The target is a DUF6705 domain-containing protein from Chryseobacterium, possibly a single domain of it.

Target sequence: MKNILLLPIILMSFSCKAQQIYPLNTDFRAIPNNAYSKDINNELLPFIGTWKANFDNKEITIKVDKVDYHYIKLGTHMYYQDVLFIRYSIKNAQGTIIKSTMNLPITEAKIKSDVTFPNQNLVSFTYQGGDCQYGWGDVDLKFMDTTHIKWNYQPESVILTNKNCPNGADATIYLPKTPDLIFTKQ

Starting minibinder: SEDEAFLERALDMPPDEGVFRELARLAGADPEASVARLRRTPRNRRFLALKKLVVKVQKHIRARR

Folding the sequences together gives this model.
């Protein structure tokens, strides 16, 4: 007599599924919903800290902080990612601070990392721009050695009008456009 | 909205010049300058250029409300 109860293997599907883990250098379109783009190889670590550079008779200080498991949403696509945020402060030749984001919470910083290029020791960031989002574009940091990183900022071309950047908005680009600008760790 | 629907489709499209031109227009950027930048972008970085434009379009759409 065969009374083999086929307990449905469906009950095994109640097992907890492990969150999928992807390296930071993964194309975002290949990362499933709810997955984690993790800094498996500590590719972000060399950039963390406080760094200074001189440009155009000014001094810029950047503070680079890591945030693990940061929520990313692109349309209906969502996932988590280890990221860097950059806050900055700029002094003129007289020592006066002319622009600072150092008082922002770390996750409100306007410069956030998107992806790593580990074979180039490089992290690519997006700068969200200023008041009318003017100056938004790419910031790349390349590791040179333990005390030096190289900065490249490429703002997008934007046509300013009174509609998209009204009078009274600060349309100044403060970030250095100097190519291959060397920052020194403090 | 129509702009949000396009945004969603663009995430699944190949990153060609037409998609970039329209995303740049929605982001308030110069479409032809964006396409010229794409032409100079190495193939292995083009997904990053797409991600950055999508983020910008999202912020721009939200700012219109």
């Amino acid at each position: 007599m065969k009374n083999i109860l086929l307990l449905p293997i469906i009950l095994m599907s109640f097992s907890c599924k492990a969150q999928q883990i992807y390296p930071l250098n993964t194309d975002f379109r290949a990362i499933p919903n709810n997955a984690y783009s993790k800094d498996i190889n500590n590719e972000l670590l060399p950039f963390i800290g406080t760094w200074k550079a001189n440009f155009d008779n000014k001094e810029i200080t950047i503070k680079v902080d890591k945030v693990d498991y940061h929520y990313i949403k692109l349309g209906t696509h969502m996932y988590y990612q280890d990221v860097l945020f950059i806050r900055y402060s700029i002094k003129n030749a007289q020592g006066t601070i002319i622009k600072s984001t150092m008082n922002l919470p770390i996750t409100e910083a306007k410069i956030k990392s998107d992806v790593t290029f580990p074979n180039q020791n490089l992290v690519s960031f997006t700068y969200q721009g200023g008041d009318c989002q003017y100056g938004w574009g790419d910031v790349d940091l390349k590791f040179m050695d333990t005390t030096h990183i190289k900065w490249n900022y490429q703002p997008e071309s934007v046509i300013l009008t009174n509609k998209n950047c009204p009078n009274g908005a600060d349309a100044t680009i403060y970030l250095p456009k100097t190519p291959d600008l060397i920052f020194t760790k403090q | 909205s129509e702009d949000e629907a396009f945004l969603e489709r663009a995430l699944d499209m190949p990153p060609d010049e037409g998609v970039f031109r329209e995303l740049a227009r929605l982001a308030g950027a110069d479409p032809e300058a964006s396409v010229a930048r794409l032409r100079r972008t190495p193939r292995n970085r083009r997904f990053l250029a797409l991600k950055k434009l999508v983020v910008k379009v999202q912020k721009h759409i939200r700012a219109r409300r």

All structures and binding effects described here are computed predictions, and nothing has been measured.

The first variant makes Gly28→Trp and Arg45→Tyr in the starting binder. The modelled interface deteriorates sharply. Both are loop positions: Gly28 only grazes the target's Val158, while Arg45 lies against target Phe117 and forms a salt bridge with Asp140. The variant cannot be placed reliably on the target, and either the added bulk or the lost charge could be responsible. The starting design remains the running best.

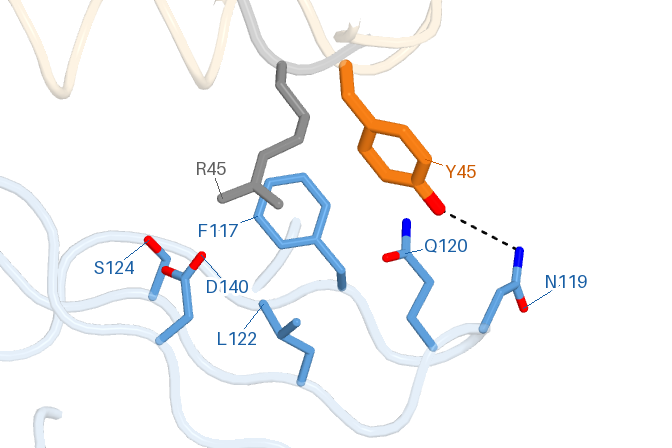
Arg45→Tyr near target Phe117 and Asp140, with the old side chain in gray, the new one in orange and target residues in blue. These views use one predicted model apiece and draw its polar contacts as dashes; a bond that most other predictions lack is treated as absent in the text.

Leu50→Gln, in the binder's helix 4, brings a large deterioration in the modelled interface. Leucine rests against the target's Phe28, and with glutamine no dependable binding arrangement emerges. A polar amide may be a poor partner for that ring, though this contact alone hardly explains so large an effect. The edit is dropped.

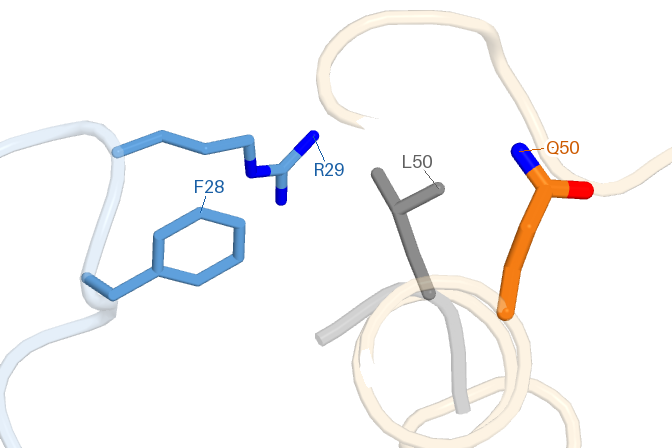
Leu50→Gln beside target Phe28 and Arg29.

With Arg45→Leu and Lys51→Ile together, the modelled interface deteriorates severely, and neither is kept. Lys51, on helix 4, touches the target's Phe28 and Leu74, hydrogen-bonds to Tyr79 and pairs with Asp114. Isoleucine cannot supply those polar links, nor can leucine replace Arg45's salt bridge to target Asp140. The binder's placement becomes uncertain, and the two edits cannot be judged separately.

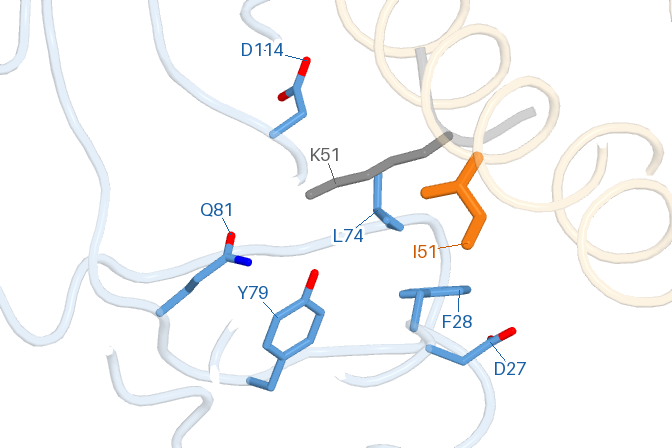
Lys51→Ile among target Phe28, Leu74, Tyr79 and Asp114.

Lys56→Leu, also on helix 4, leaves the modelled interface essentially unchanged. Lysine hydrogen-bonds to the target's Gln133 and lies along Gln133 and Trp136, whereas leucine keeps only the tryptophan contact. Hydrophobic contact with the ring may make up for the lost bond. The running best stays as it is.

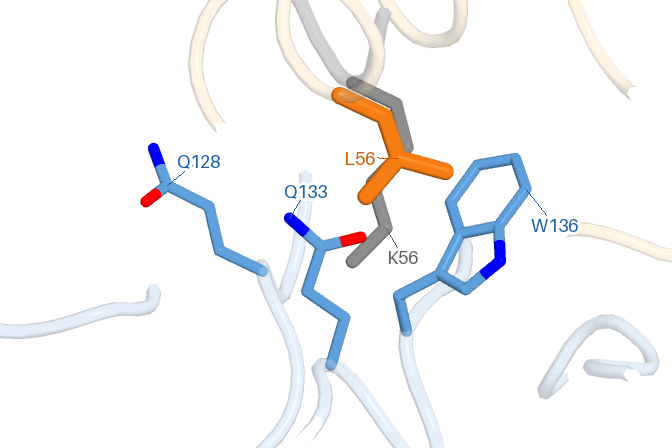
Lys56→Leu with target Gln128, Gln133 and Trp136.

The next variant pairs Ala29→Val with Lys51→Gly, and the modelled interface deteriorates. In the binder's loop, valine settles against target Trp136, which alanine only brushes. Glycine, however, gives up the links to target Tyr79 and Asp114 and scarcely reaches Phe28 or Leu74. Stripping this side chain, with glycine's tendency to loosen helices, is the likelier cost, although it is not isolated. Both edits are discarded.

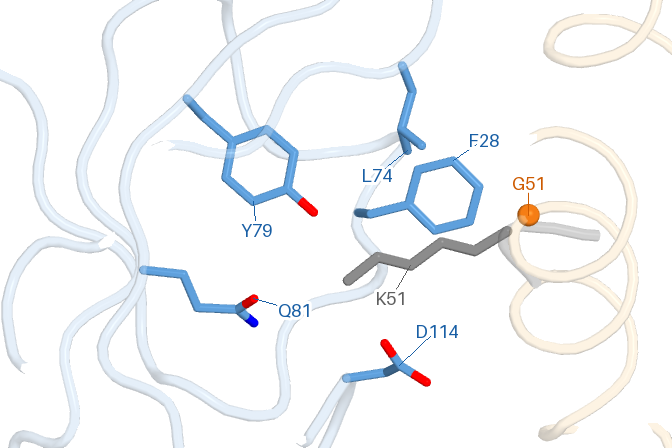
Lys51→Gly near target Phe28, Leu74, Tyr79 and Asp114.

Val55→Glu improves the modelled interface. Valine, on helix 4, is only just within reach of the target's Leu74. The longer glutamate lies against that leucine and forms a salt bridge with target Lys112. These gains appear to outweigh the nearby negative charge of target Asp114 and the loss of binder Lys51's hydrogen bond to Tyr79. This variant becomes the running best.

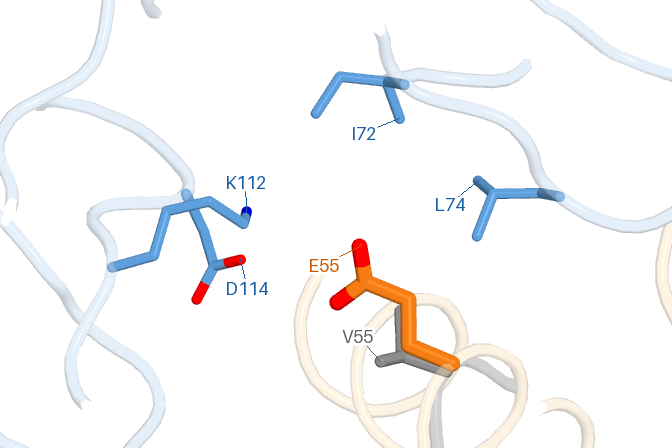
Val55→Glu beside target Leu74, Lys112 and Asp114.

Glu8→Gln and Arg37→Asn together make no appreciable difference to the modelled interface. On helix 1, glutamine preserves glutamate's hydrogen bonds to the side chain and backbone of target Thr76, so these need no charge. On helix 3, asparagine loses arginine's salt bridges to target Asp138 and Glu156 and finds no lasting partner, suggesting that those bridges are dispensable here. Neither edit is carried forward.

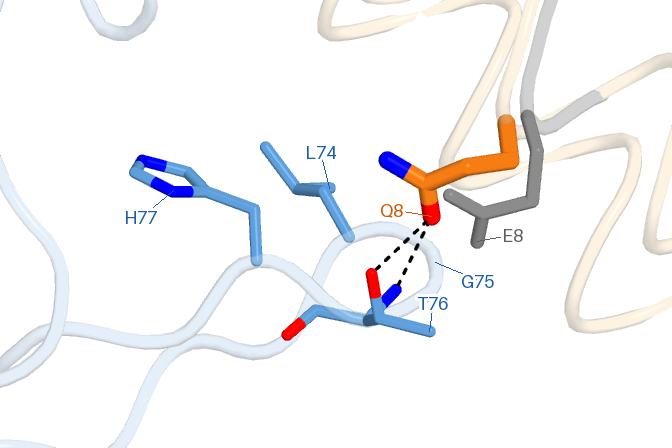
Glu8→Gln at the target loop containing Gly75 and Thr76.

After Ser34→Lys and Leu50→Arg, the modelled interface is again about level with the running best. Lys34, on helix 3, forms a salt bridge with target Glu156, which serine hardly touches. Arg50 gives up the contact with target Phe28 and brings its charge near the target's Arg29. A gain may be cancelling a loss, but leucine is evidently not indispensable, and the earlier glutamine result cannot be put down to polarity alone. The pair is set aside.

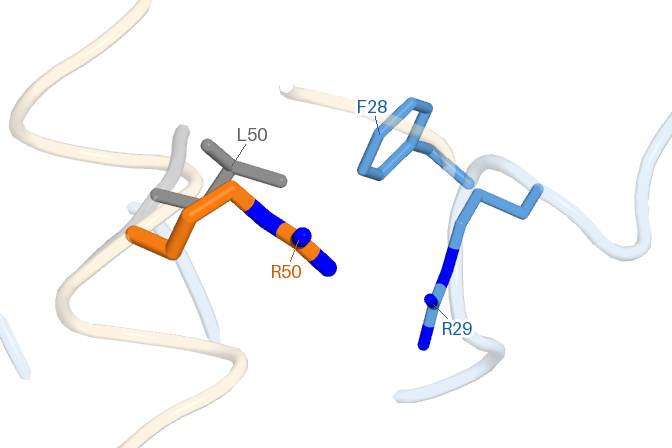
Leu50→Arg next to target Phe28 and Arg29.

Lys52→Leu causes the modelled interface to deteriorate drastically. From helix 4, this lysine bridges the target's Asp114 and Asp138, hydrogen-bonds to Ser124 and the backbone of Phe125, and leans on Thr126. Leucine offers nothing to these oxygen atoms, and no trustworthy complex is predicted. The site appears to need a positive hydrogen-bond donor, and the lysine stays.

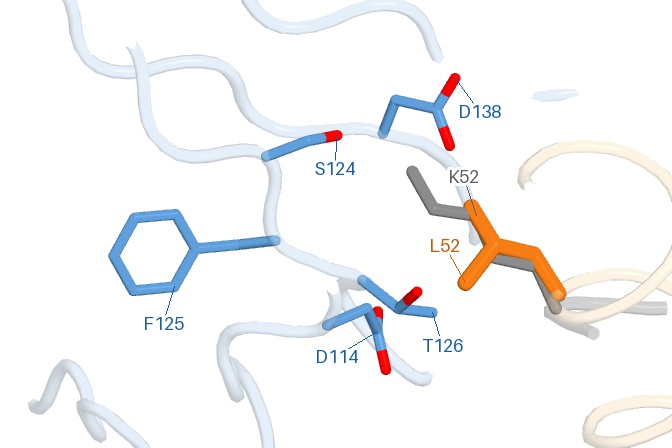
Lys52→Leu among target Asp114, Ser124, Phe125, Thr126 and Asp138.

The modelled interface holds steady under Arg37→Lys and Phe47→Gln. Lys37 reproduces arginine's salt bridges to target Asp138 and Glu156. On helix 4, Gln47 exchanges phenylalanine's contacts with target Asp27 and Val115 for contacts with Phe28 and Arg29, including a hydrogen bond to the latter. An aromatic ring seems optional there. The running best is unchanged.

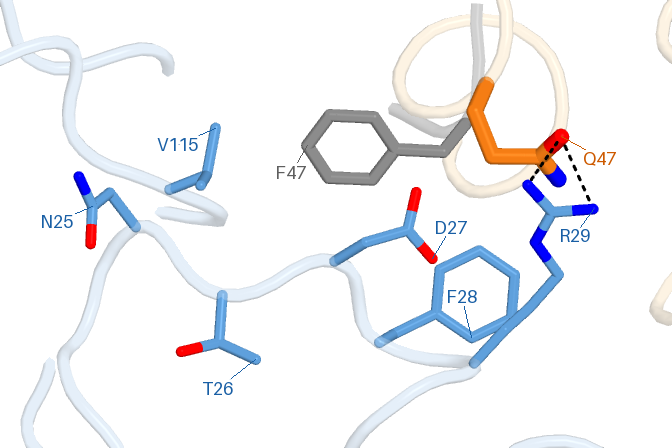
Phe47→Gln near target Asp27, Phe28, Arg29 and Val115.

Changing Glu55→Phe makes the modelled interface deteriorate greatly. The ring still meets target Leu74 and also reaches Gln128, but the salt bridge to Lys112 is gone, and binder Lys51 loses its own contact with Leu74. Taken with the valine result, this suggests that charge pairing matters more here than hydrophobic surface, and that a ring may crowd its neighbours. Glu55 is retained.

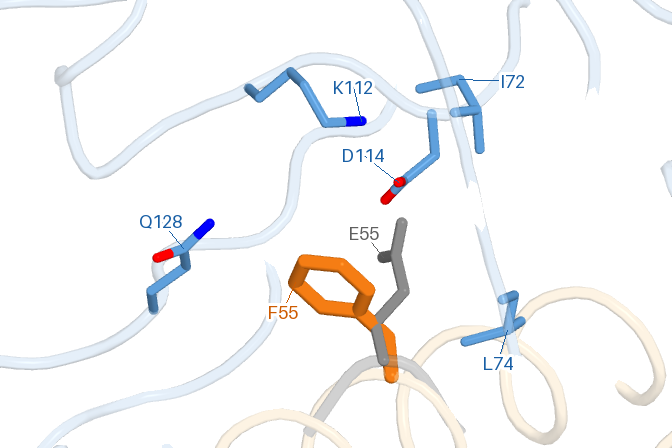
Glu55→Phe with target Leu74, Lys112, Asp114 and Gln128.

Gly28→Asp and Ala29→Leu, side by side in the binder's loop, yield a large improvement in the modelled interface. Leu29 sits against the target's Gln133 and Trp136, where alanine makes only glancing contact. Asp28, like the glycine before it, merely skims the target, and the backbone of binder Ala27 gains a hydrogen bond to Gln133. Better filling of the space beside the tryptophan is a plausible cause, though aspartate could also help shape the loop. Both edits enter the running best.

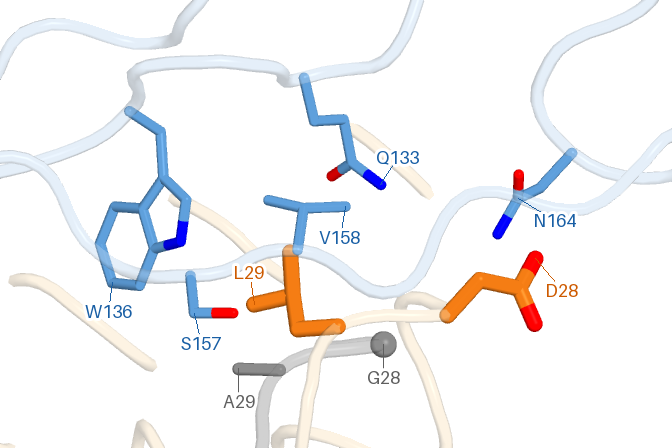
Ala29→Leu and Gly28→Asp near target Gln133, Trp136, Val158 and Asn164.

With Leu29→Phe, the modelled interface deteriorates. Phenylalanine keeps the contact with target Trp136 but meets Val158 instead of Gln133. The hydrogen bonds from binder Ala27 to Gln133 and from binder Asp30 to target Ser157 disappear. The larger, flat ring probably fits this loop less well, so Leu29 stays.

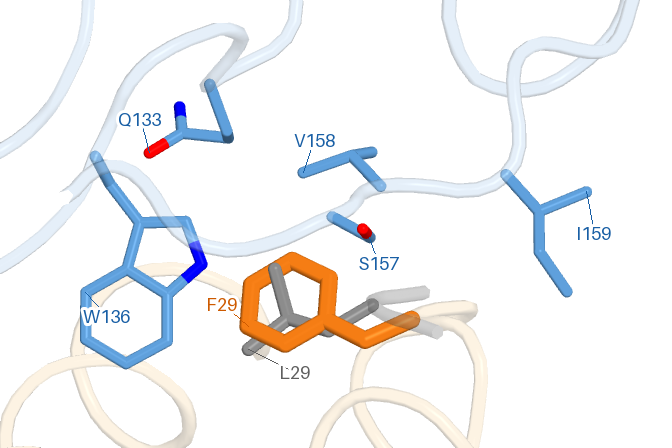
Leu29→Phe with target Gln133, Trp136, Ser157 and Val158.

Arg40→Leu combined with Leu53→Arg makes the modelled interface deteriorate steeply. Leu40, on helix 3, loses arginine's salt bridge to target Glu156 and has no stable contact. Arg53, on helix 4, picks up that glutamate while staying against target Trp136, as leucine does. Yet the binder shifts on the target, and its Ala27 and Asp30 lose their hydrogen bonds. Moving the charge apparently disturbs the fit, though neither edit can be singled out. Neither is kept.

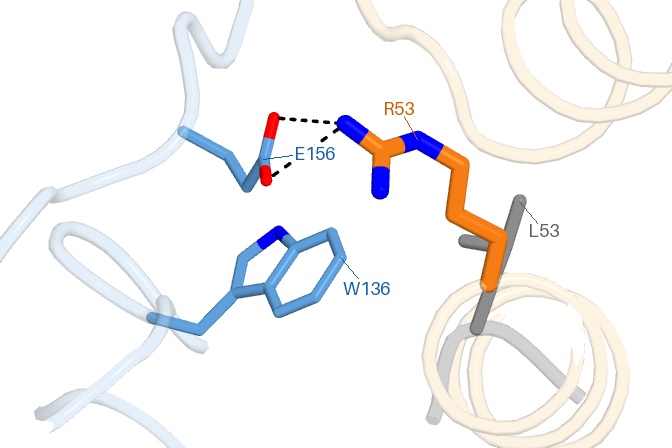
Leu53→Arg beside target Trp136 and Glu156.

The modelled interface improves with Glu8→Asp and Lys56→Leu. The shorter Asp8 hydrogen-bonds to the backbone of target Thr76 as well as its side chain, and nearby binder Glu4 gains a salt bridge to target Lys73. Leu56 gives up lysine's hydrogen bonds but still lies against target Gln128, Gln133 and Trp136. Since Lys56→Leu alone was neutral earlier, Asp8 may be the contributor, but the neighbouring loop has changed since then and could now favor leucine. The running best takes both edits.

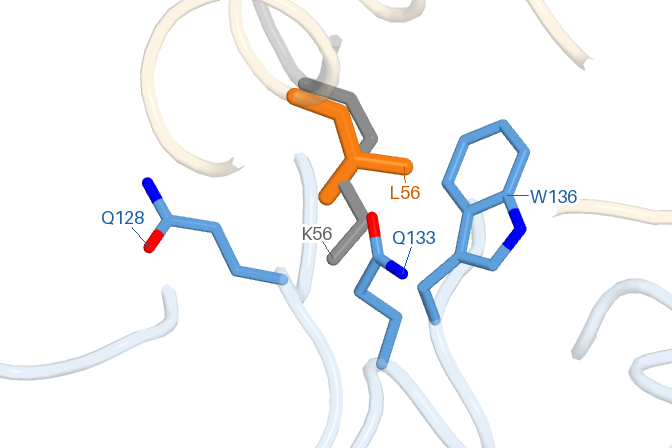
Lys56→Leu against target Gln128, Gln133 and Trp136.

Lys52→Phe with Leu56→Ala produces a major deterioration of the modelled interface. Phe52 touches target Thr126 and Trp136 but abandons lysine's hydrogen bonds and its salt bridges to Asp114 and Asp138. Ala56 is too short to reach target Gln128 or Trp136, and binder Leu53 also loses touch with that tryptophan. The result agrees with the earlier sensitivity of Lys52, although the alanine may add to the damage. Both edits are discarded.

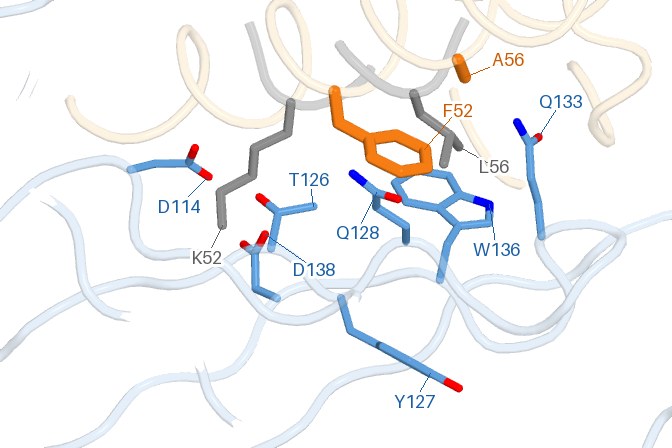
Lys52→Phe and Leu56→Ala near target Asp114, Thr126, Gln133, Trp136 and Asp138.

Under Asp8→Ala and Leu53→Arg, the modelled interface deteriorates. Alanine cannot maintain the side-chain hydrogen bonds to target Thr76, and binder Glu4 loses its hold on Lys73 and Thr76. Arg53 again lies on target Trp136 and pairs with Glu156. A loosened helix 1 could explain the decline, but Arg53 appears only in variants that fare worse and may share the cost. Neither edit is adopted.

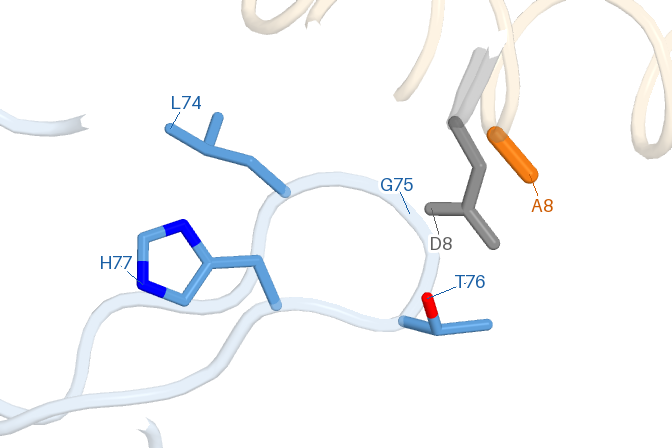
Asp8→Ala at the target loop containing Gly75 and Thr76.

The overall best design carries Glu8→Asp, Gly28→Asp, Ala29→Leu, Val55→Glu and Lys56→Leu. Its modelled interface is far better than the starting one and is predicted with confidence.

Final minibinder: SEDEAFLDRALDMPPDEGVFRELARLADLDPEASVARLRRTPRNRRFLALKKLVELVQKHIRARR

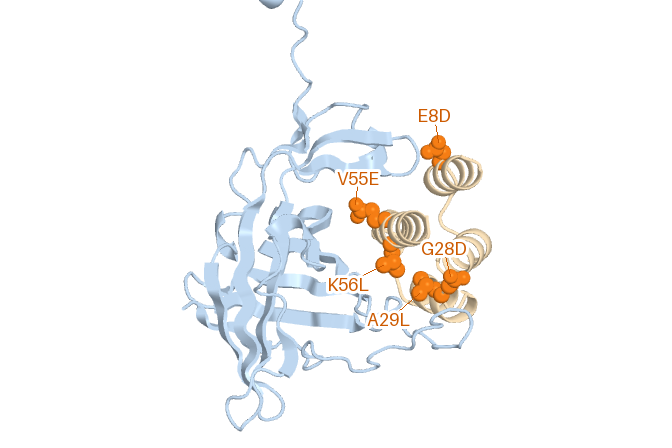
The final complex, with the target in pale blue, the binder in pale orange and side chains that differ from the start as orange spheres.

For this target, the predictions favor a helix 4 with well-matched charges. Binder position 52 is best served by lysine, reaching the target's Asp114, Asp138 and neighbouring hydrogen-bond acceptors. Position 55 prefers glutamate, facing target Lys112 and Leu74. Lys51, which pairs with target Asp114, and the loop residue Arg45, against target Phe117, look worth keeping, though each was replaced only alongside another edit.

Around the target's Trp136, the predictions favor medium-sized aliphatic side chains: leucine at binder positions 29, 53 and 56, with Asp28 in the adjoining loop and lysine also tolerated at 56. Position 8 suits a side chain that hydrogen-bonds to target Thr76, with aspartate in the best design, and Arg40 supplies a partner for target Glu156. Positions 37 and 47 appear more forgiving.

The predictions argue against hydrophobic replacements for Lys52, phenylalanine at 29 or 55, and glutamine at 50. On weaker evidence from paired edits, they also discourage arginine at 53 and cutting positions 8, 51 or 56 back to alanine or glycine.